The binder covers a surface of an AlpA family phage regulatory protein from Phyllobacteriaceae. Much of this surface is a helix that displays a methionine and a tryptophan among charged side chains, and beside it lies an arginine-bearing patch of strand and loop.

Target sequence: MQLKHNPPAAGNSNLAAPQSQSTTFLQARQVRDRYNVSDMTIWRWLREQDFPQPVYIGRLRFWRLSDIEEWEARQASKGAA

The binder is an antibody Fv with this starting sequence: VH: QVQLQESGPGLVKPSETLSLTCTVSGFSLIGTMIHWVRQAPGKGLEWLGVINLEEDTTYNTPFTSRLTISVDTSKNQFSLKLSSVTAADTAVYYCARNSLKEDIHWGQGTLVTVSS VL: EIVLTQSPDFQSVTPKEKVTITCRASQSVGKYLHWYQQKPDQSPKLLIKHASTLVSGIPSRFSGSGSGTDFTLTINSLEAEDAATYYCQQTGSDVLTFGQGTKLEIK

This is the structural model for those sequences.
Amino acid sequence: MQLKHNPPAAGNSNLAAPQSQSTTFLQARQVRDRYNVSDMTIWRWLREQDFPQPVYIGRLRFWRLSDIEEWEARQASKGAA
Amino acid sequence: QVQLQESGPGLVKPSETLSLTCTVSGFSLIGTMIHWVRQAPGKGLEWLGVINLEEDTTYNTPFTSRLTISVDTSKNQFSLKLSSVTAADTAVYYCARNSLKEDIHWGQGTLVTVSS
Amino acid sequence: EIVLTQSPDFQSVTPKEKVTITCRASQSVGKYLHWYQQKPDQSPKLLIKHASTLVSGIPSRFSGSGSGTDFTLTINSLEAEDAATYYCQQTGSDVLTFGQGTKLEIK
């Protein structure tokens, strides 16, 4: 997992708070709909340990959208070979 | 330790609905999938379908019109309903549980006989 | 639907011999092929997962191999307790299927 770090706003004390930034979570249904796959396909992706692991809140699975987008970028790079 | 217990009527009349429950006990059900499998006497194993705790289901193709699998998380109970049964639906019915970290564990099975 | 065809349907074997059971899938399942043992009046028992991974607590005389469409369960030095019916199962598609079973008897 590549940790991307935007250059800190170091030296910029008047950097506006990230007003548009939000942490978006997807539920399992949204992830399935995003790829048009079954939960069993998600299960296989999770078992192979390349797909991002979910956060459990109670019995429900949630994924950070940013983690999903990073995985998608990695898959696109593999396909360009 | 996860334990599974199937329960339901032993006898169902033709054309009626077969209803079973699978009661699951253990410390955590997070990430659980429950499968239903049946085995007619002297025959092989037949997978019926699966459900997770988010109520996502997948059914074996021949059963899509007759089978409903559901969960009641407040009771840790998973249910199977099979409508319009015939003698061909006579079988031992199993529930089985797995997760990403735990290998499948089977219930003991319950025999359902479809007969007049 | 992925059809799994086992061979043989039935085999009678002398103790201490090597037994080979095959499973052929109608389309590729990658490594998502599993082997079960079932004795009369018992629930199925998982032996091998993901083609070749031995499940904890299963004797080392059991092994599995293959990928794609052709898979093999091997029992080295058969023991009397190994008399059972063996099933392969695929989890490579959304609809899971079992093979028809192989009944193994000990002479």

Every structure and binding effect described here is a computational prediction, not a measurement. Numbering is sequential along each chain. Binder residues are marked heavy or light, and all others belong to the target.

At the start, the heavy CDR2 loop meets target R32, D39 and R59 through R61. Heavy M33 and heavy L100 lie against W43, while the light chain reaches S38, M40, R44 and R47. Each step edits the best design so far, called the reference, and is compared with it.

## Step 1: light Y32L

Consider light Y32L, in CDR1. It is predicted to help binding. The tyrosine lies against target R44, whereas the smaller leucine rests on E48. Light T91 loses its backbone hydrogen bond to R44, but heavy V50 and heavy T58 now reach M40, and heavy D56 leans on D39. Trimming the ring may let the heavy chain settle closer to the helix. This variant becomes the reference.

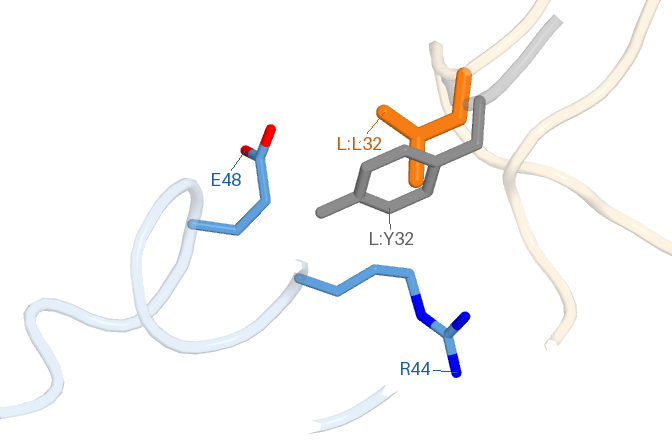
Light Y32L near R44 and E48, with the old side chain gray, the new one orange and target residues blue. Here and below, any dashes link polar atoms that lie close in one sampled model; the text follows the consensus of the predictions, so the two can differ.

## Step 2: heavy N98D and light H50N

Introducing heavy N98D and light H50N raises predicted affinity. Heavy N98, in CDR3, has no consistent partner, but aspartate forms a salt bridge with target R47. In light CDR2, a histidine that grazes R47 gives way to an asparagine that hydrogen-bonds to E48. These pairings seem to outweigh contacts lost at R59 and T41, though neither edit can be credited alone. Both are carried forward.

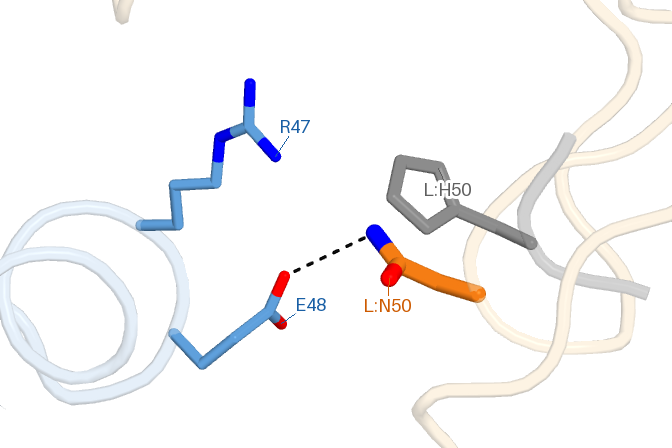
Light H50N with target R47 and E48.

## Step 3: heavy D56N and light L96P

The variant with heavy D56N and light L96P is expected to bind about as readily as the reference. In heavy CDR2, asparagine gives up salt bridges to target R32 and R61, but hydrogen-bonds to R32 and removes a negative charge beside D39. Those effects may cancel. In light CDR3, proline sits against M40, which leucine only brushes. Neither edit is kept.

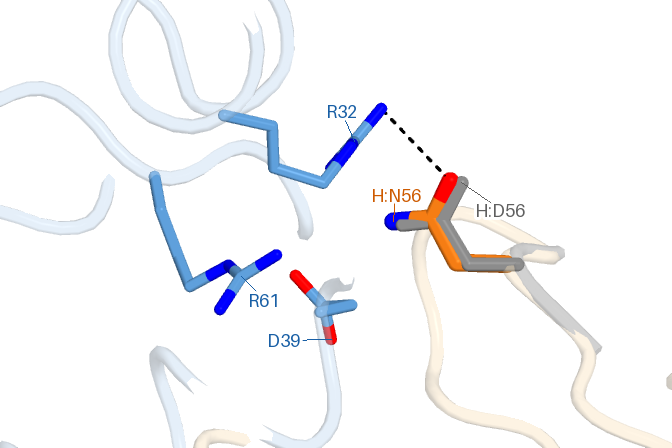
Heavy D56N among target R32, D39 and R61.

## Step 4: light S93D

For predicted binding, light S93D is inconsequential. This CDR3 residue hydrogen-bonds to target R44 through its backbone, which either amino acid can supply. The added charge finds no salt bridge, and light N50 loses its bond to E48. The reference stands.

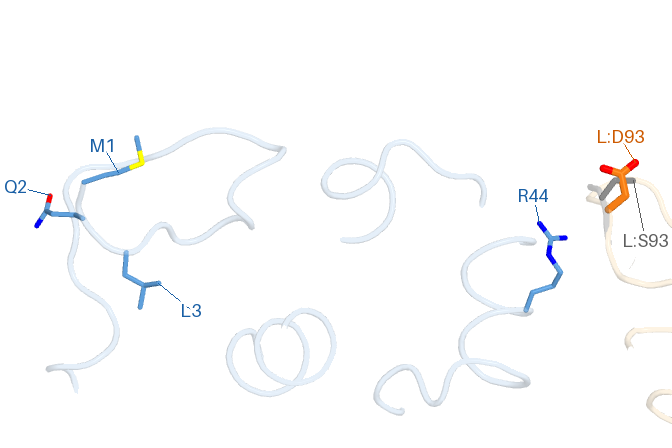
Light S93D with target R44 and the N-terminal M1, Q2 and L3.

## Step 5: heavy S99W and light Q27L

Together, heavy S99W and light Q27L are neutral for computed binding. Heavy S99, in CDR3, makes a backbone hydrogen bond to target R47, whereas tryptophan only skims W43 and R47 despite its size. The light CDR1 position has no stable contact before or after. Both edits are dropped.

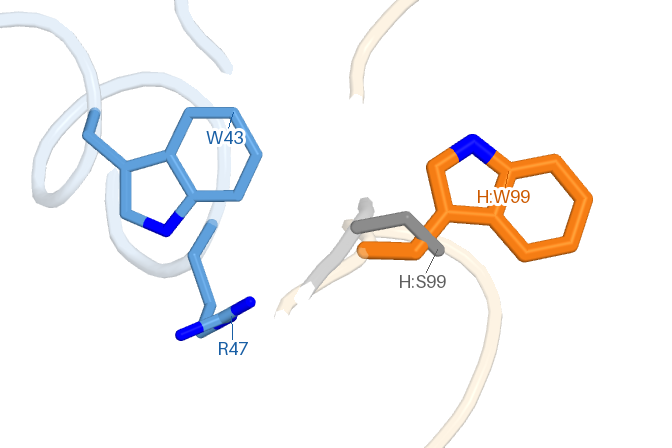
Heavy S99W beside target W43 and R47.

## Step 6: light G30A

Take light G30A next. It leaves predicted binding about the same. Neither glycine nor alanine at this CDR1 position holds a steady contact, so the extra methyl group apparently has little to act on. The glycine stays.

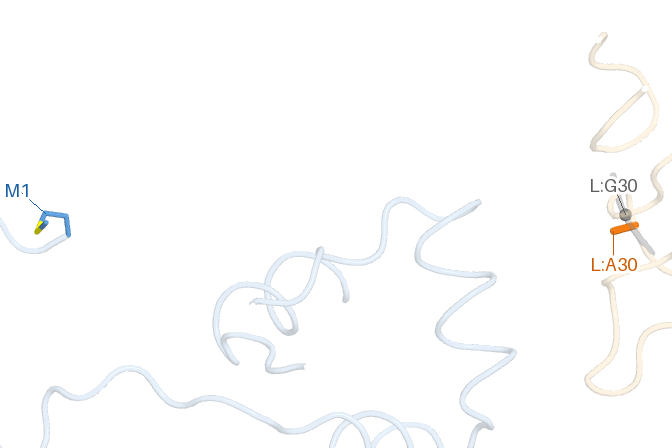
Light G30A shown with target M1.

## Step 7: heavy M33Q and light L96Y

Introducing heavy M33Q and light L96Y increases modelled affinity. Heavy M33, in CDR1, lies against target W43. Glutamine preserves that packing and adds a hydrogen bond, a reminder that tryptophan has a polar ring NH as well as a hydrophobic face. In light CDR3, tyrosine fits against M40, which leucine scarcely reaches. Light N50 loses its bond to E48. Either edit or both may account for the gain, and both enter the reference.

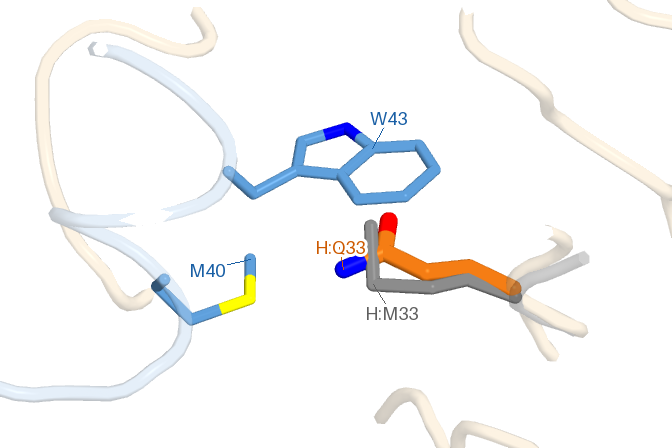
Heavy M33Q with target M40 and W43.

## Step 8: heavy Q33M and heavy D98N

With heavy Q33M and heavy D98N, the binder is predicted to associate less readily than the reference. Both edits restore starting residues. Methionine touches target M40 and W43 but lacks the hydrogen bond, while asparagine loses the R47 salt bridge and most of the contact with W43. The missing polar interactions are a likely cause, though their shares cannot be separated. The reference is unchanged.

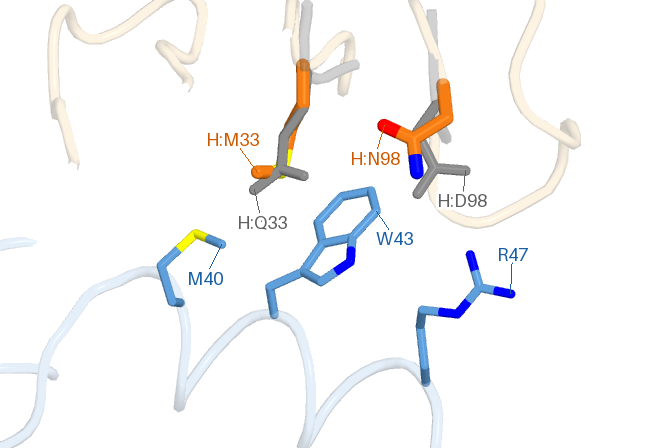
Heavy Q33M and heavy D98N around target M40, W43 and R47.

## Step 9: heavy N52L

Heavy N52L is harmful to predicted binding. This CDR2 asparagine hydrogen-bonds to target D39. Leucine is similar in size, but its side chain has no donor for a carboxylate and makes only glancing contact with R61. A new salt bridge from heavy E55 to R59 apparently fails to compensate, and the edit is discarded.

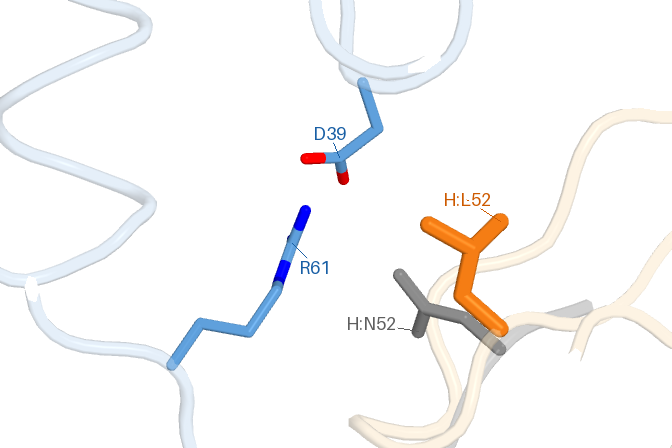
Heavy N52L near target D39 and R61.

## Step 10: heavy N52F and light G92A

For computed binding, heavy N52F with light G92A is detrimental. Phenylalanine spreads across target D39, M40 and W43, but the hydrogen bond to D39 disappears, as does the one between heavy Q33 and W43. Light A92, in CDR3, gains a backbone bond to R44, and heavy E55 again pairs with R59. Read alongside step 9, this suggests that hydrophobic bulk is a poor substitute for the asparagine's bond, although the light edit may also contribute. Neither is retained.

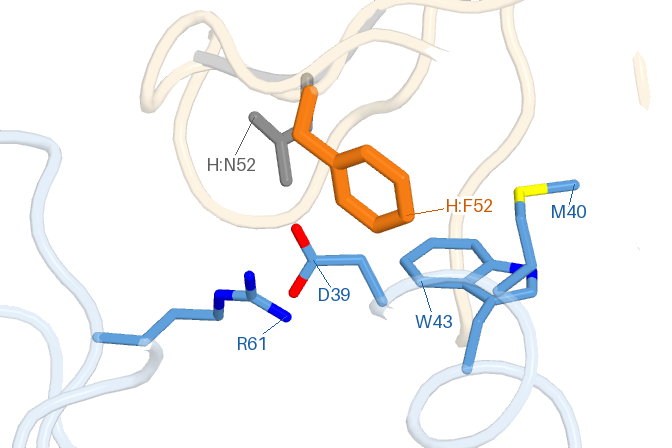
Heavy N52F with target D39, M40, W43 and R61.

## Step 11: heavy Q33I and heavy E54M

Now consider heavy Q33I with heavy E54M. The pair is predicted to hurt binding severely. Heavy E54, in CDR2, lies along target L60 and R61 and holds R61 by both a salt bridge and a hydrogen bond to its backbone. Methionine offers only packing against R59 and L60. Isoleucine likewise stays against W43 without the glutamine's hydrogen bond. New bonds from light D94 to T41 do not rescue the variant, which is set aside.

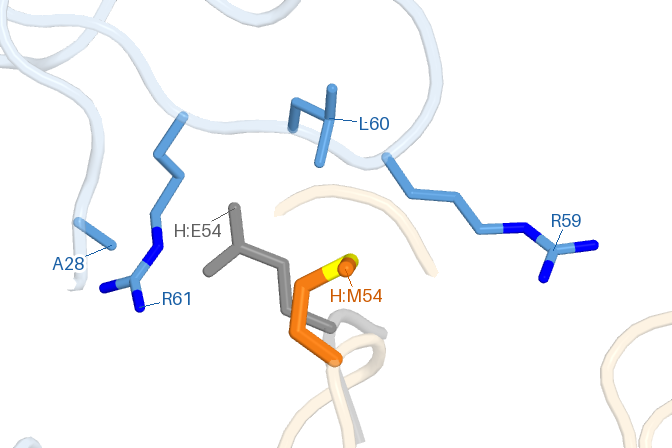
Heavy E54M with target A28, R59, L60 and R61.

## Step 12: heavy E54V

Introducing heavy E54V alone sharply lowers predicted affinity. Like methionine, valine rests on target R59 and L60 and forfeits both polar links to R61. With no second edit, the loss can be assigned to this position, which may also explain much of step 11. A carboxylate able to engage both the arginine's charge and its backbone seems hard to replace. The glutamate stays.

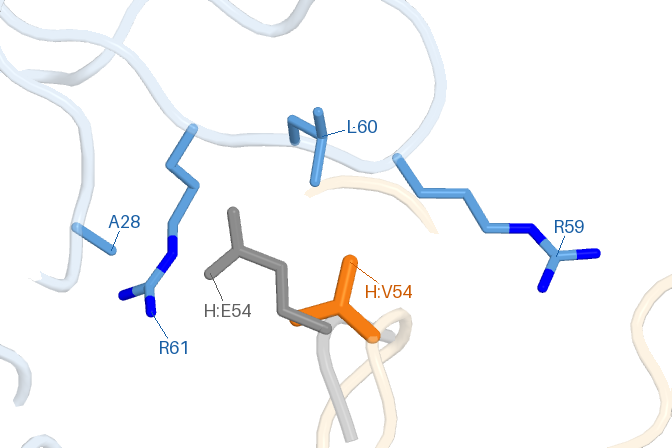
Heavy E54V beside target A28, R59, L60 and R61.

## Step 13: heavy D56Y

The heavy D56Y variant is expected to associate about as readily as the reference. Aspartate bridges to target R32 and R61 but sits close to the like charge of D39. Tyrosine instead hydrogen-bonds to R32 and lies against R32 and D39. As in step 3, relief from repulsion may offset lost attraction. The edit is not adopted.

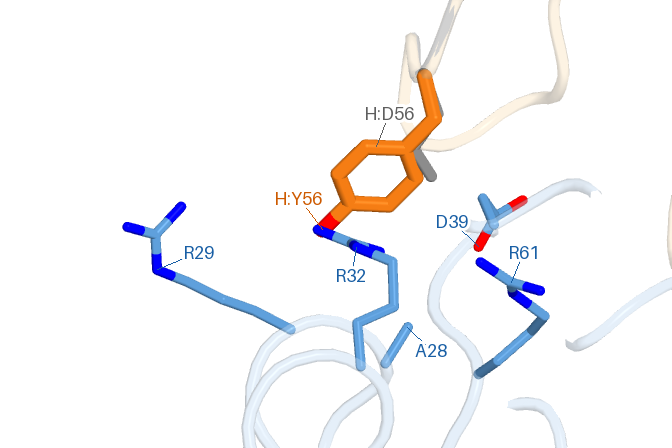
Heavy D56Y with target residues including R32, D39 and R61.

## Step 14: heavy D56I

For modelled binding, heavy D56I makes little difference. Isoleucine keeps only the packing against target D39, with no polar link to either arginine. The R32 hydrogen bond made by asparagine and tyrosine therefore looks dispensable too. Compare heavy E54: two acids in one loop can both form salt bridges yet differ greatly in importance. The reference holds.

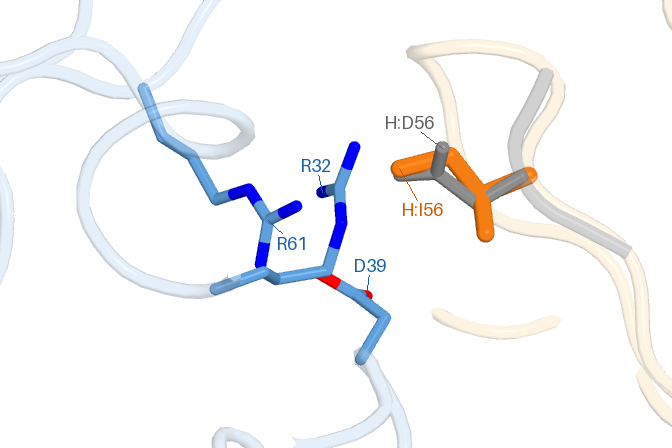
Heavy D56I among target R32, D39 and R61.

## Step 15: heavy D98K

Heavy D98K is neutral for predicted binding. Reversing the charge removes this residue's salt bridge to target R47 and leaves only a faint touch on W43. However, heavy E102 now forms its own bridge to R47, and the backbone of light T91 bonds to the same arginine. These replacements may absorb the loss, implying that R47 can accept more than one acidic partner. The aspartate remains.

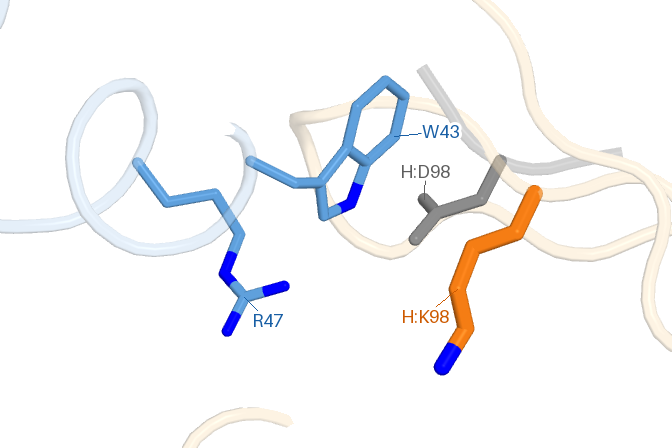
Heavy D98K near target W43 and R47.

## Step 16: heavy Q33I and light Y96F

Turn to heavy Q33I with light Y96F. Together they weaken predicted binding. Isoleucine still contacts target W43 but loses the hydrogen bond, while phenylalanine covers M40 as tyrosine does. The contacts point to the glutamine, in keeping with steps 8 and 11, but its replacement comes with a second edit each time, and the tyrosine hydroxyl could matter here. Neither edit is carried forward.

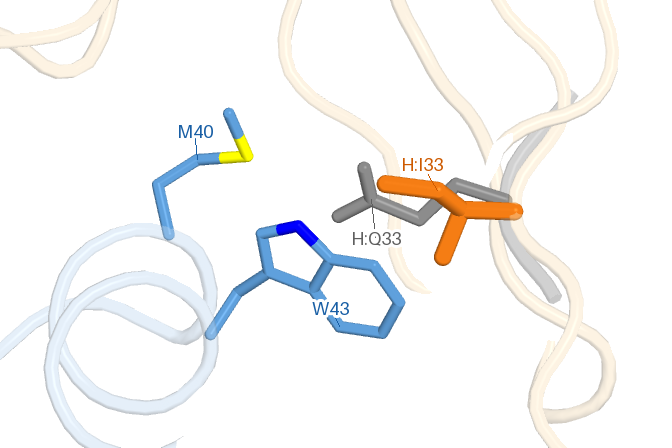
Heavy Q33I with target M40 and W43.

## Step 17: heavy G31N

Introducing heavy G31N keeps computed affinity about level. This CDR1 glycine hardly reaches target W43 and Y56, whereas asparagine lies against Y56 and bonds to it through both backbone and side chain. Heavy E55 gains a bridge to R59, and heavy L100 loses contact with R47. The contacts do not clearly explain why so much is added for no benefit. The reference stays as it is.

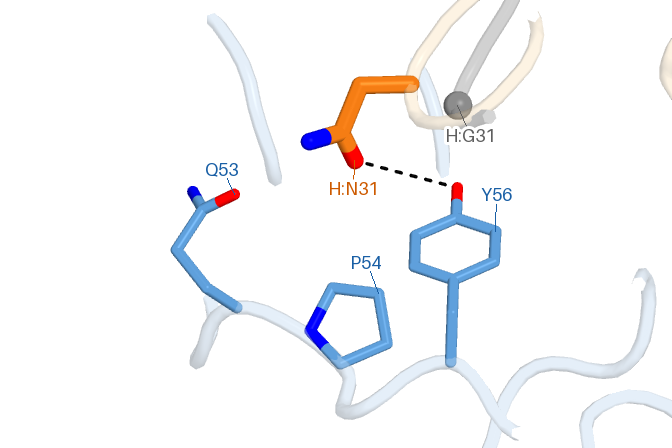
Heavy G31N with target Q53, P54 and Y56.

## Step 18: heavy L53D

The heavy L53D variant is predicted to bind less readily than the reference. This CDR2 position keeps its backbone hydrogen bond to target R59, but aspartate loses the leucine's packing and forms no salt bridge. That pairing goes to heavy E55. Arginine has a long aliphatic stem, which may be why a hydrophobic neighbour suits it better here than an acid. The leucine is kept.

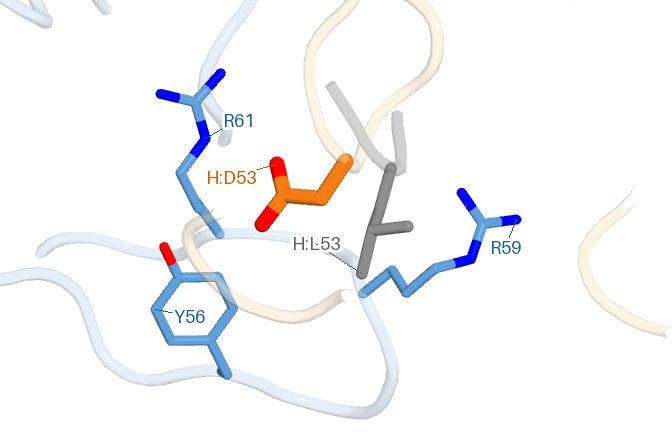
Heavy L53D near target Y56, R59 and R61.

## The overall best design

The best design is the reference set in step 7, carrying heavy M33Q, heavy N98D, light Y32L, light H50N and light L96Y. It is predicted to bind far better than the start, and its interface is modelled with confidence.

Final sequence: VH: QVQLQESGPGLVKPSETLSLTCTVSGFSLIGTQIHWVRQAPGKGLEWLGVINLEEDTTYNTPFTSRLTISVDTSKNQFSLKLSSVTAADTAVYYCARDSLKEDIHWGQGTLVTVSS VL: EIVLTQSPDFQSVTPKEKVTITCRASQSVGKLLHWYQQKPDQSPKLLIKNASTLVSGIPSRFSGSGSGTDFTLTINSLEAEDAATYYCQQTGSDVYTFGQGTKLEIK

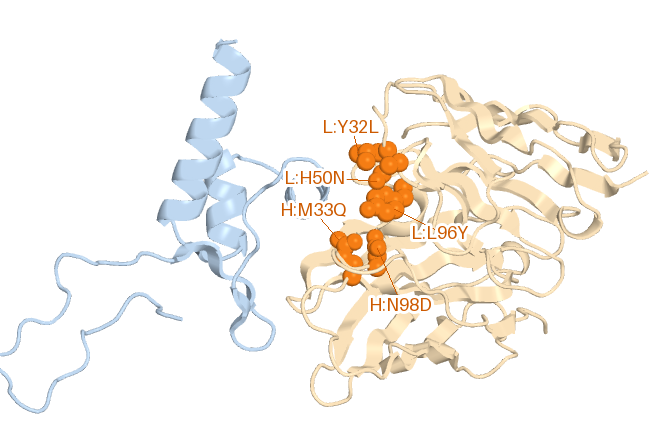
The final complex, with the target pale blue, the binder pale orange and side chains that differ from the start as orange spheres.

## What this target wants

The predictions most strongly favor glutamate at heavy 54, holding target R61 by charge and backbone. In the same loop they favor asparagine at heavy 52 to hydrogen-bond with D39, and leucine at heavy 53 to lie along R59.

Against the helix, they prefer leucine to tyrosine at light 32. On the less direct evidence of paired edits, they also favor glutamine at heavy 33 for W43, tyrosine at light 96 for M40, and aspartate at heavy 98 for R47, though a nearby acid may take over that last role. Asparagine at light 50 belongs to a favorable pair, but its bond to E48 does not persist.

Heavy 56 tolerates varied side chains, and the edits tried at heavy 31 and 99 and light 27, 30 and 93 bring no predicted gain. The changes to avoid are hydrophobic replacements at heavy 54, heavy 52 and probably heavy 33, and an acid at heavy 53, even with an arginine next to it.